# Antibody Fv variants against a Streptomyces AraC family regulator

The target was an AraC family transcriptional regulator from Streptomyces, possibly a single domain of it.

Target sequence: MSTLPLTDLSVPLRALRLIGSEFAYLPAPSVSVTPVYPDRLELLFHGDGFAAFEVWREVLKLPAEGVVHRVQSSGSIGVLIVHGAFAGAEIRLVGFAPVLYPEPVGLGAGAPA

Starting Fv, numbered sequentially along each chain: VH: QVQLVQSGAEVKKPGASVKVSCKAFGYTFTDSYIHWVRQAPGQGLEWVGWIEPNDGDARYAQKFQGRVTMTRDTSISTAYMELSRLRSDDTAVYYCARRRHRGGKQFDSWGQGTMVTVSS VL: DIQMTQSPSSVSASVGDRVTIACQASQYIDNRVNWYQQRPGKAPQLLIYKASNLHSGVPSRFSGSGSGTDFTLTINSLQPEDFATYYCQQVYEAPWTFGGGTKLEIK

Backbone model:
């Protein structure tokens, strides 16, 4: 795999600058821009819940129907993922938060009564 | 030589599911997305969604959300599309297509298509 | 969803003619348009990406232009092998919608 020049990442970098200018009030994300996915702007949130993820999702107009929920292999961290677009960039929005009741291995039933 | 080879035609009844495979040759499977596009008889092309084989991430068009699942097996360079609760208007040729991570947003290689017929 | 309105739906032309196919997006999509050729019974094949870039191996008689909402595919000096259906596709935002197609018939 050949090395890309920095200018090939200009689209997601420009998108981030525009979001920062237009929506300065949003909670700050962790940001990932990578030559592996040169059109992608990835925005990550770690917290006690998914509030920052949801505010960003609503502001960027990413549909709730597209949100995927996963649990990390440990069972203790829930992950929300949604994809979208902004200013020509492919947005990947990711939230991480503790689950209140960790799932058992496999698709387990809820807590006993 | 890049090539995508799809599984054979399927005939299904309404309410059933179908799983179409797409095996990749001639490139590093995890360096590209696999998109799925369908074409009803005599009609145009309709985008279904994509899967990213490296991490298994997928995105679907809203009209298919809840009925489609895209998966892959990187050990055999194969992507899959499963469509459930089939109905007669799902009758179409289903294509897989490659979009390179680093080649822009075009589908530069297509499978030969898989005809799925849904009839009672 | 972004709709792509393609015109004409069909066209008949002679070998050697210039043919222009139009595609209009329902909203601004920058230059994020691809063009595909589909021969009867075959999968589509990429012709043009990013509105004007010719895919490797595509003859130079094909060209694309446009930005914003209005895009064209032009075939200069039509050849017998150009008999096919042509589709535009927007890739600005999902779902990555296609135009309705233009069937090109050679007289």
């Amino acid at each position: 795999m050949s090395t890309l020049p920095l200018t090939d990442l200009s689209v997601p970098l420009r998108a981030l600058r525009l979001i920062g200018s237009e929506f300065a009030y949003l909670p700050a994300p962790s940001v990932s821009v990578t030559p592996v996915y040169p059109d992608r702007l990835e925005l990550l949130f770690h917290g006690d819940g998914f509030a920052a993820f949801e505010v960003w999702r609503e502001v960027l107009k990413l549909p709730a129907e597209g949100v995927v929920h996963r649990v990390q292999s440990s069972g203790s961290i829930g992950v929300l993922i949604v994809h979208g677009a902004f200013a020509g960039a492919e947005i990947r929005l990711v939230g991480f938060a503790p689950v209140l009741y960790p799932e058992p291995v496999g698709l387990g039933a809820g807590a006993p009564a | 030589q890049v090539q995508l080879v799809q599984s054979g035609a399927e005939v299904k009844k309404p309410g059933a599911s179908v799983k179409v495979s797409c095996k990749a040759f001639g490139y590093t499977f995890t360096d590209s997305y696999i998109h799925w596009v369908r074409q009803a008889p005599g009609q145009g092309l309709e985008w279904v969604g994509w899967i990213e084989p490296n991490d298994g991430d997928a995105r679907y068009a809203q009209k298919f959300q809840g009925r489609v699942t895209m998966t892959r097996d990187t050990s055999i360079s194969t992507a899959y599309m499963e469509l459930s609760r089939l109905r007669s208007d799902d009758t179409a040729v289903y294509y897989c297509a490659r979009r390179r991570h680093r080649g822009g947003k075009q589908f530069d290689s297509w499978g030969q298509g898989t005809m799925v017929t849904v009839s009672s | 969803d972004i709709q792509m309105t393609q015109s004409p739906s069909s066209v008949s032309a002679s070998v050697g003619d210039r043919v222009t196919i139009a595609c209009q997006a329902s909203q601004y999509i920058d230059n994020r348009v691809n063009w595909y050729q589909q021969r009867p019974g075959k999968a589509p094949q990429l012709l043009i990406y990013k509105a004007s870039n010719l895919h490797s191996g595509v003859p130079s008689r094909f060209s694309g232009s446009g930005s914003g909402t209005d895009f064209t595919l032009t075939i200069n000096s039509l050849q017998p092998e150009d008999f096919a259906t042509y589709y535009c596709q927007q890739v600005y935002e999902a779902p990555w919608t296609f135009g309705g197609g233009t069937k090109l018939e050679i007289k």

All structures and binding outcomes here were computed predictions, and none was measured in an assay.

## 1. VH Arg102Lys

VH Arg102, in CDR-H3, lay against target loop residues Met1, Leu4 and Pro38 and hydrogen-bonded to the backbone of Ser2 and Pro35. The Arg102Lys mutant was predicted to engage the target far less strongly than the parent sequence did. It could not be placed reliably. Lysine kept the positive charge, so charge alone was apparently insufficient.

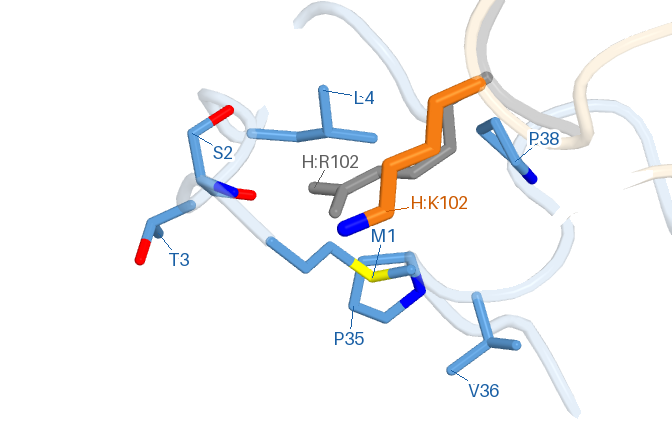
VH Arg102Lys laid onto the parent's pose, with the old side chain gray, the new one orange and target residues, including Ser2, Leu4 and Pro35, blue. Dashes in these pictures mark polar contacts in a single prediction; the text follows the consensus of the predictions, so the two can differ.

## 2. VH Arg102Thr

Short, polar threonine replaced the same arginine, which had spanned the target's N-terminus and Pro35 loop. Given Arg102Thr, the mutant was expected to fall far short of the parent sequence in binding. Its pose was uncertain, and threonine may have offered too little reach or nonpolar surface.

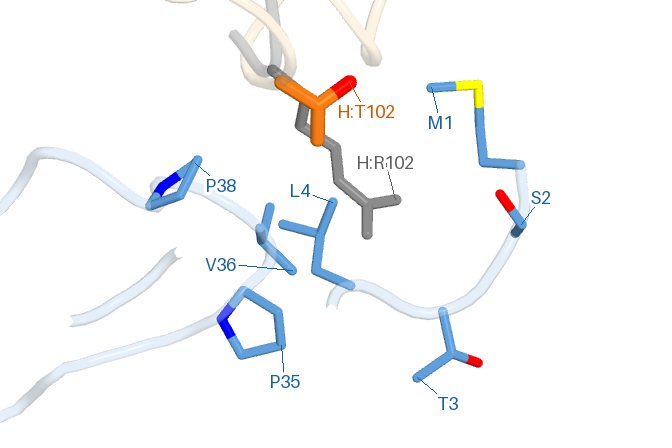
VH Arg102Thr beside target Met1 to Leu4, Pro35, Val36 and Pro38.

## 3. VH Lys105Leu

VH Lys105, also in CDR-H3, rested against target Asp39 and Glu90 and hydrogen-bonded to the Gly88 backbone. The computed binding outcome for Lys105Leu was a large loss relative to the parent sequence. No dependable complex emerged. Leucine, with neither a charge nor a side-chain hydrogen-bond donor, probably suited this acidic site poorly.

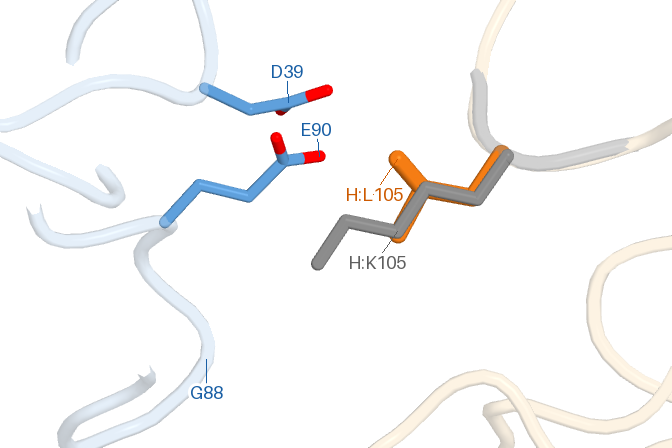
VH Lys105Leu laid onto the parent's pose, near target Asp39, Gly88 and Glu90.

## 4. VH Glu52Ser

In CDR-H2, VH Glu52 touched and hydrogen-bonded to target Tyr37, a loop residue. The Glu52Ser mutant's predicted affinity seemed far lower than that of the parent sequence. Its position on the target was unresolved, but serine may have been too short, or too weak an acceptor, to stand in for the carboxylate.

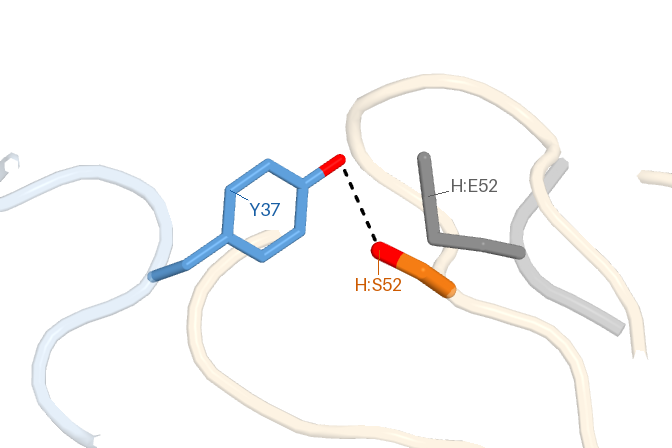
VH Glu52Ser next to target Tyr37.

## 5. VH Arg102Ala

Alanine cut VH Arg102, with its bonds to the target backbone at Ser2 and Pro35, down to a methyl group. In modelled binding, Arg102Ala was a large step backward from the parent sequence. There was no trustworthy pose to inspect, though a methyl group presumably covered little of target Leu4 and Pro38.

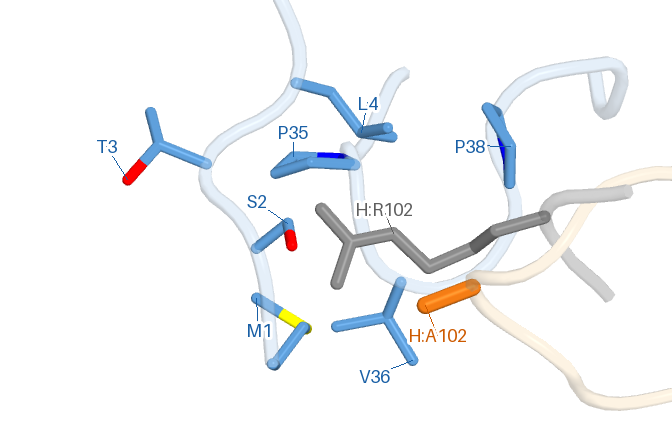
VH Arg102Ala near target Ser2, Leu4, Pro35 and Pro38.

## 6. VH His101Pro

VH His101, in CDR-H3, leaned on target Tyr37. The His101Pro mutant was predicted to hold the target much more weakly than the parent sequence did. Its binding geometry remained unclear. Proline removed an aromatic ring and restricted the backbone, and either change could have mattered.

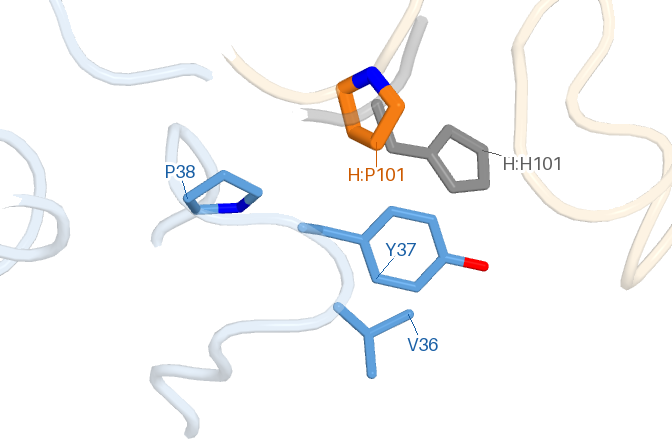
VH His101Pro laid onto the parent's pose, beside target Val36, Tyr37 and Pro38.

## 7. VH His101Phe

Phenylalanine put a larger, nonpolar ring where VH His101 had met target Tyr37. With His101Phe, the Fv was expected to trail the parent sequence in binding by a wide margin. It had no reliable pose, so contacts could not explain the loss.

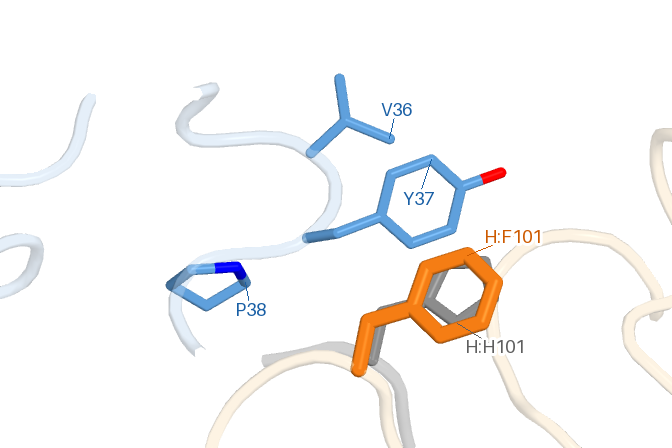
VH His101Phe with target Val36, Tyr37 and Pro38.

## 8. VH Lys105Arg

Arginine preserved the charge of VH Lys105, which had contacted target Asp39, Gly88 and Glu90. Against the parent sequence, the predicted binding outcome for Lys105Arg was a large gain.

VH Arg105 formed a salt bridge with target Asp39 and kept the bond to the Gly88 backbone, although it no longer lay against Glu90. Its broad guanidinium group probably served a carboxylate and a backbone carbonyl together better than lysine's amine had. Elsewhere, VH Arg59 lost its hydrogen bond to the backbone of target His83. This mutant became the parent sequence.

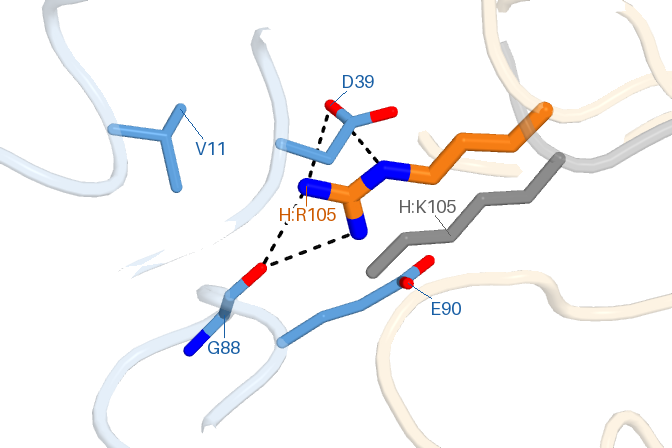
VH Lys105Arg among target Val11, Asp39, Gly88 and Glu90.

## 9. VH Arg102Met

In the new parent sequence, VH Arg102 touched target Met1, Leu4, Val36 and Pro38 and still bonded to the Ser2 and Pro35 backbone. The computed affinity of the Arg102Met mutant appeared lower than the parent's. Methionine settled against target Ser2, Leu4 and Val36. Losing the hydrogen bonds together with the Pro38 contact may have accounted for the drop.

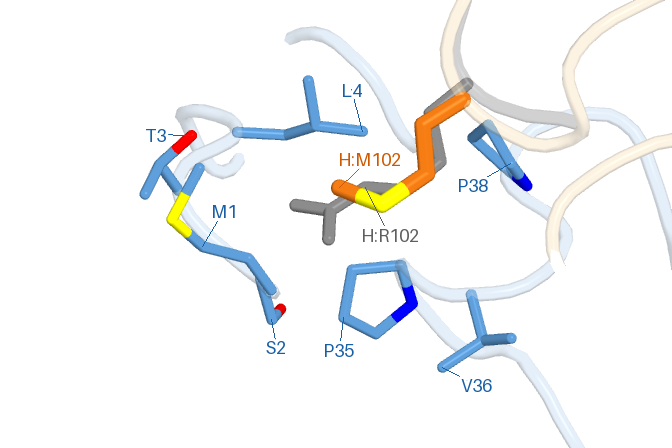
VH Arg102Met near target Ser2, Leu4, Val36 and Pro38.

## 10. VH His101Phe with Arg105 present

Phenylalanine again replaced VH His101, which still lay against target Tyr37. In predicted binding, His101Phe was neither a clear gain nor a clear loss relative to the parent sequence. The new ring touched target Val36 as well as Tyr37. The contrast with mutant 7 suggested that VH Arg105 anchored the loop well enough to tolerate a different ring. Histidine was retained.

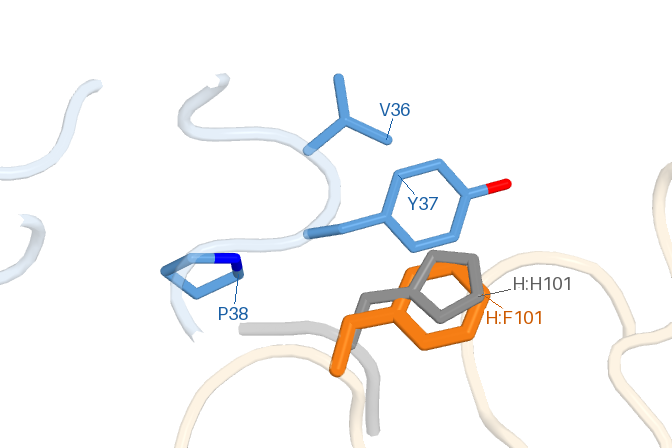
VH His101Phe alongside target Val36, Tyr37 and Pro38.

## 11. VH His101Ala

Alanine removed the ring through which VH His101 met target Tyr37. The His101Ala mutant was modelled as engaging the target far less strongly than the parent sequence did. No credible pose was obtained. Set beside the phenylalanine result, this implied that an aromatic ring, or similar bulk, still mattered with VH Arg105 present.

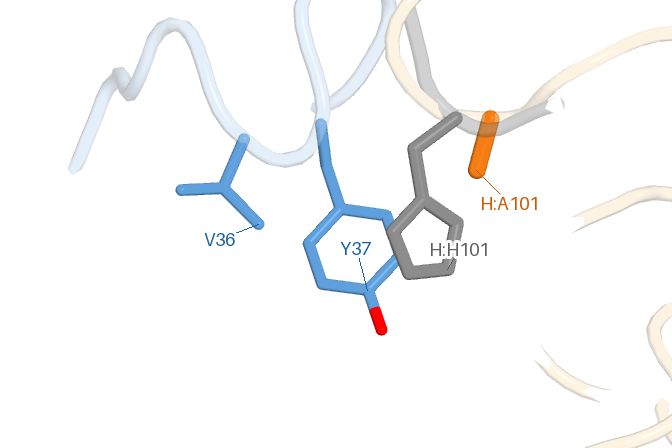
VH His101Ala beside target Val36 and Tyr37.

## 12. VH Glu52Asp

Aspartate shortened VH Glu52, a hydrogen-bond partner of target Tyr37, by one methylene group. Given Glu52Asp, the mutant was expected to surpass the parent sequence in binding.

VH Asp52 kept both the bond and the packing with target Tyr37, and VH Tyr33 now touched that tyrosine too. VH Asp57 lost its salt bridge to target Arg70. Considering the earlier serine mutant, the site seemed to favor a carboxylate, with the shorter one perhaps allowing a closer fit. Asp52 joined Arg105 in the parent sequence.

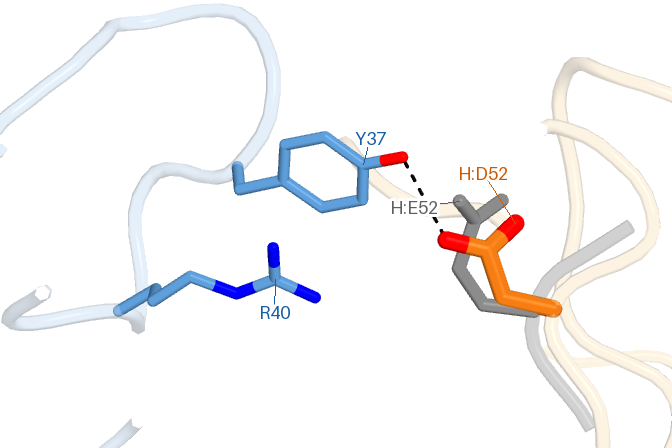
VH Glu52Asp with target Tyr37 and Arg40.

## 13. VH Arg102Tyr

VH Arg102 now contacted target Met1, Leu4 and Val36, with its bonds to the Ser2 and Pro35 backbone intact. The modelled binding outcome for Arg102Tyr, compared with the parent sequence, was a loss. Tyrosine rested only on target Pro38. Its rigid ring probably could not also fit against the N-terminal segment.

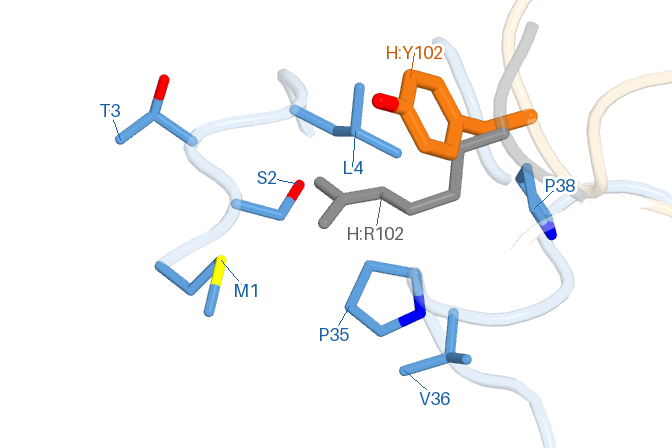
VH Arg102Tyr near target Met1, Leu4, Val36 and Pro38.

## 14. VH Arg102Val

Compact, nonpolar valine replaced VH Arg102, which had packed and hydrogen-bonded across the target's N-terminus and Pro35 loop. The Arg102Val mutant's predicted affinity seemed about the same as that of the parent sequence.

Valine nestled against target Leu4 and Pro38, while VH Gln65 lost contact with target Glu65. Hydrophobic contact with both Leu4 and Pro38, which neither methionine nor tyrosine achieved, may have offset the missing hydrogen bonds. Similarly shaped threonine had been tried before VH Arg105 and Asp52 were present, so the two were not directly comparable. Arginine stayed.

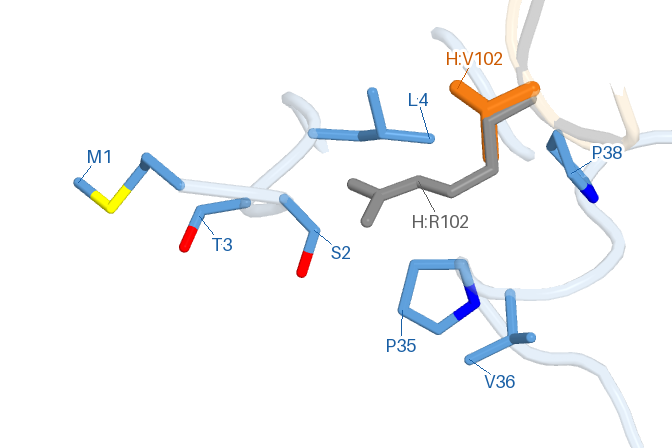
VH Arg102Val beside target Leu4, Pro38 and their neighbors.

## 15. VH Arg102Gly

Glycine deleted the VH Arg102 side chain that had reached target Met1, Leu4 and Val36. In terms of computed binding, Arg102Gly was a step backward from the parent sequence. Glycine only grazed target Pro38, although VH Asp57 regained its salt bridge with target Arg70. Lost packing and a more flexible loop were plausible causes.

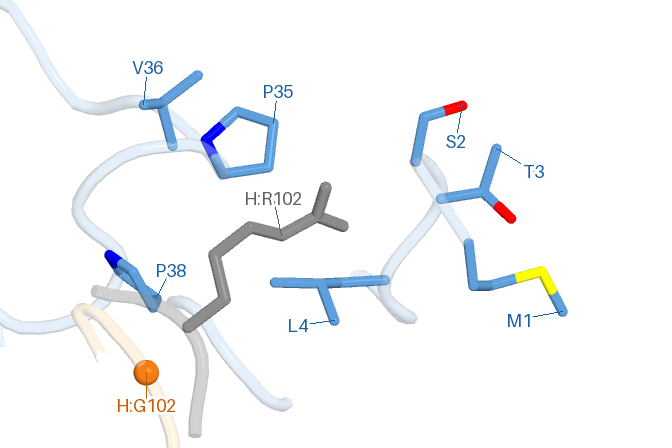
VH Arg102Gly with target Met1 to Leu4, Pro35, Val36 and Pro38.

## 16. VH Ala58Ile

VH Ala58, in CDR-H2, made only glancing contact with target His83. The Ala58Ile mutant was predicted to engage the target more strongly than the parent sequence did. Isoleucine reached Val68 on a target strand, and a backbone hydrogen bond appeared between VH Asp55 and target Arg70. The larger side chain likely buried nonpolar surface that alanine could not reach. The replacement was kept.

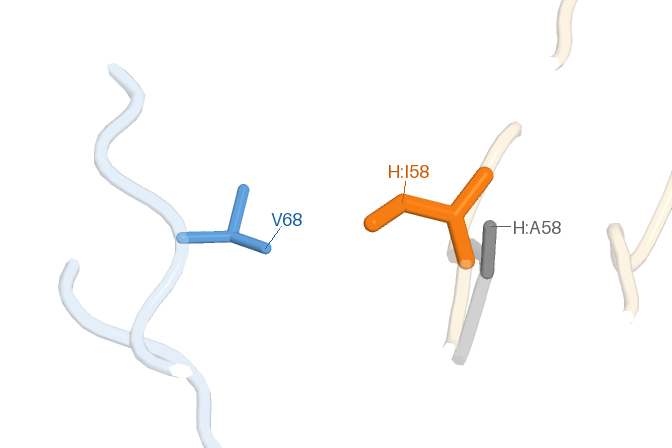
VH Ala58Ile next to target Val68.

## The final design and what the predictions favored

The best design overall carried VH Glu52Asp/Ala58Ile/Lys105Arg. It was predicted to bind far better than the starting Fv, and its interface was modelled with confidence.

Final Fv: VH: QVQLVQSGAEVKKPGASVKVSCKAFGYTFTDSYIHWVRQAPGQGLEWVGWIDPNDGDIRYAQKFQGRVTMTRDTSISTAYMELSRLRSDDTAVYYCARRRHRGGRQFDSWGQGTMVTVSS VL: DIQMTQSPSSVSASVGDRVTIACQASQYIDNRVNWYQQRPGKAPQLLIYKASNLHSGVPSRFSGSGSGTDFTLTINSLQPEDFATYYCQQVYEAPWTFGGGTKLEIK

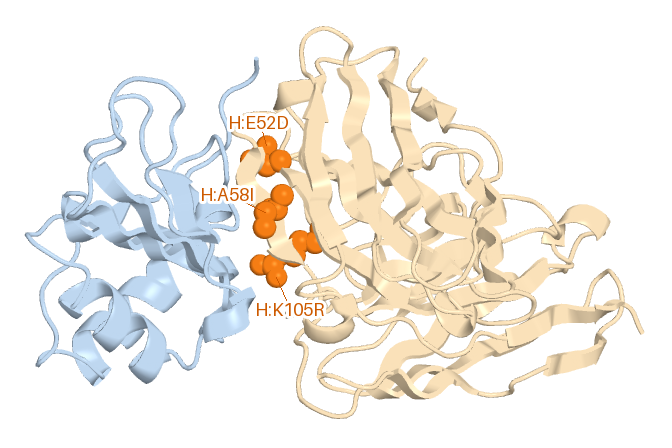
The whole final complex, with the target pale blue, the Fv pale orange and the VH Glu52Asp/Ala58Ile/Lys105Arg side chains as orange spheres.

CDR-H2 and CDR-H3 carried most of the modelled interface, and VL contributed only Tyr92, against target Gly88. At the target's acidic Asp39 and Glu90, the predictions favored positive charge: VH Arg99 paired with both, and VH 105 did best as arginine. Around target Tyr37 they favored a short carboxylate at VH 52 and an aromatic ring at VH 101, where phenylalanine matched histidine only once VH Arg105 was present.

At VH 102, the preference was for a side chain that joined the target's N-terminus to its Pro35 to Pro38 loop, either arginine through hydrogen bonds and packing or, in the later parent sequence, valine through packing alone. On the target's strands, isoleucine at VH 58 suited Val68, while VH Trp50, Asp57 and Arg59, which were never varied, gathered around His83.

The predictions disfavored leucine at VH 105, serine at VH 52, and alanine or proline at VH 101. At VH 102 they disfavored lysine, threonine, alanine, methionine, tyrosine and glycine, suggesting that fit there counted for more than charge or size alone.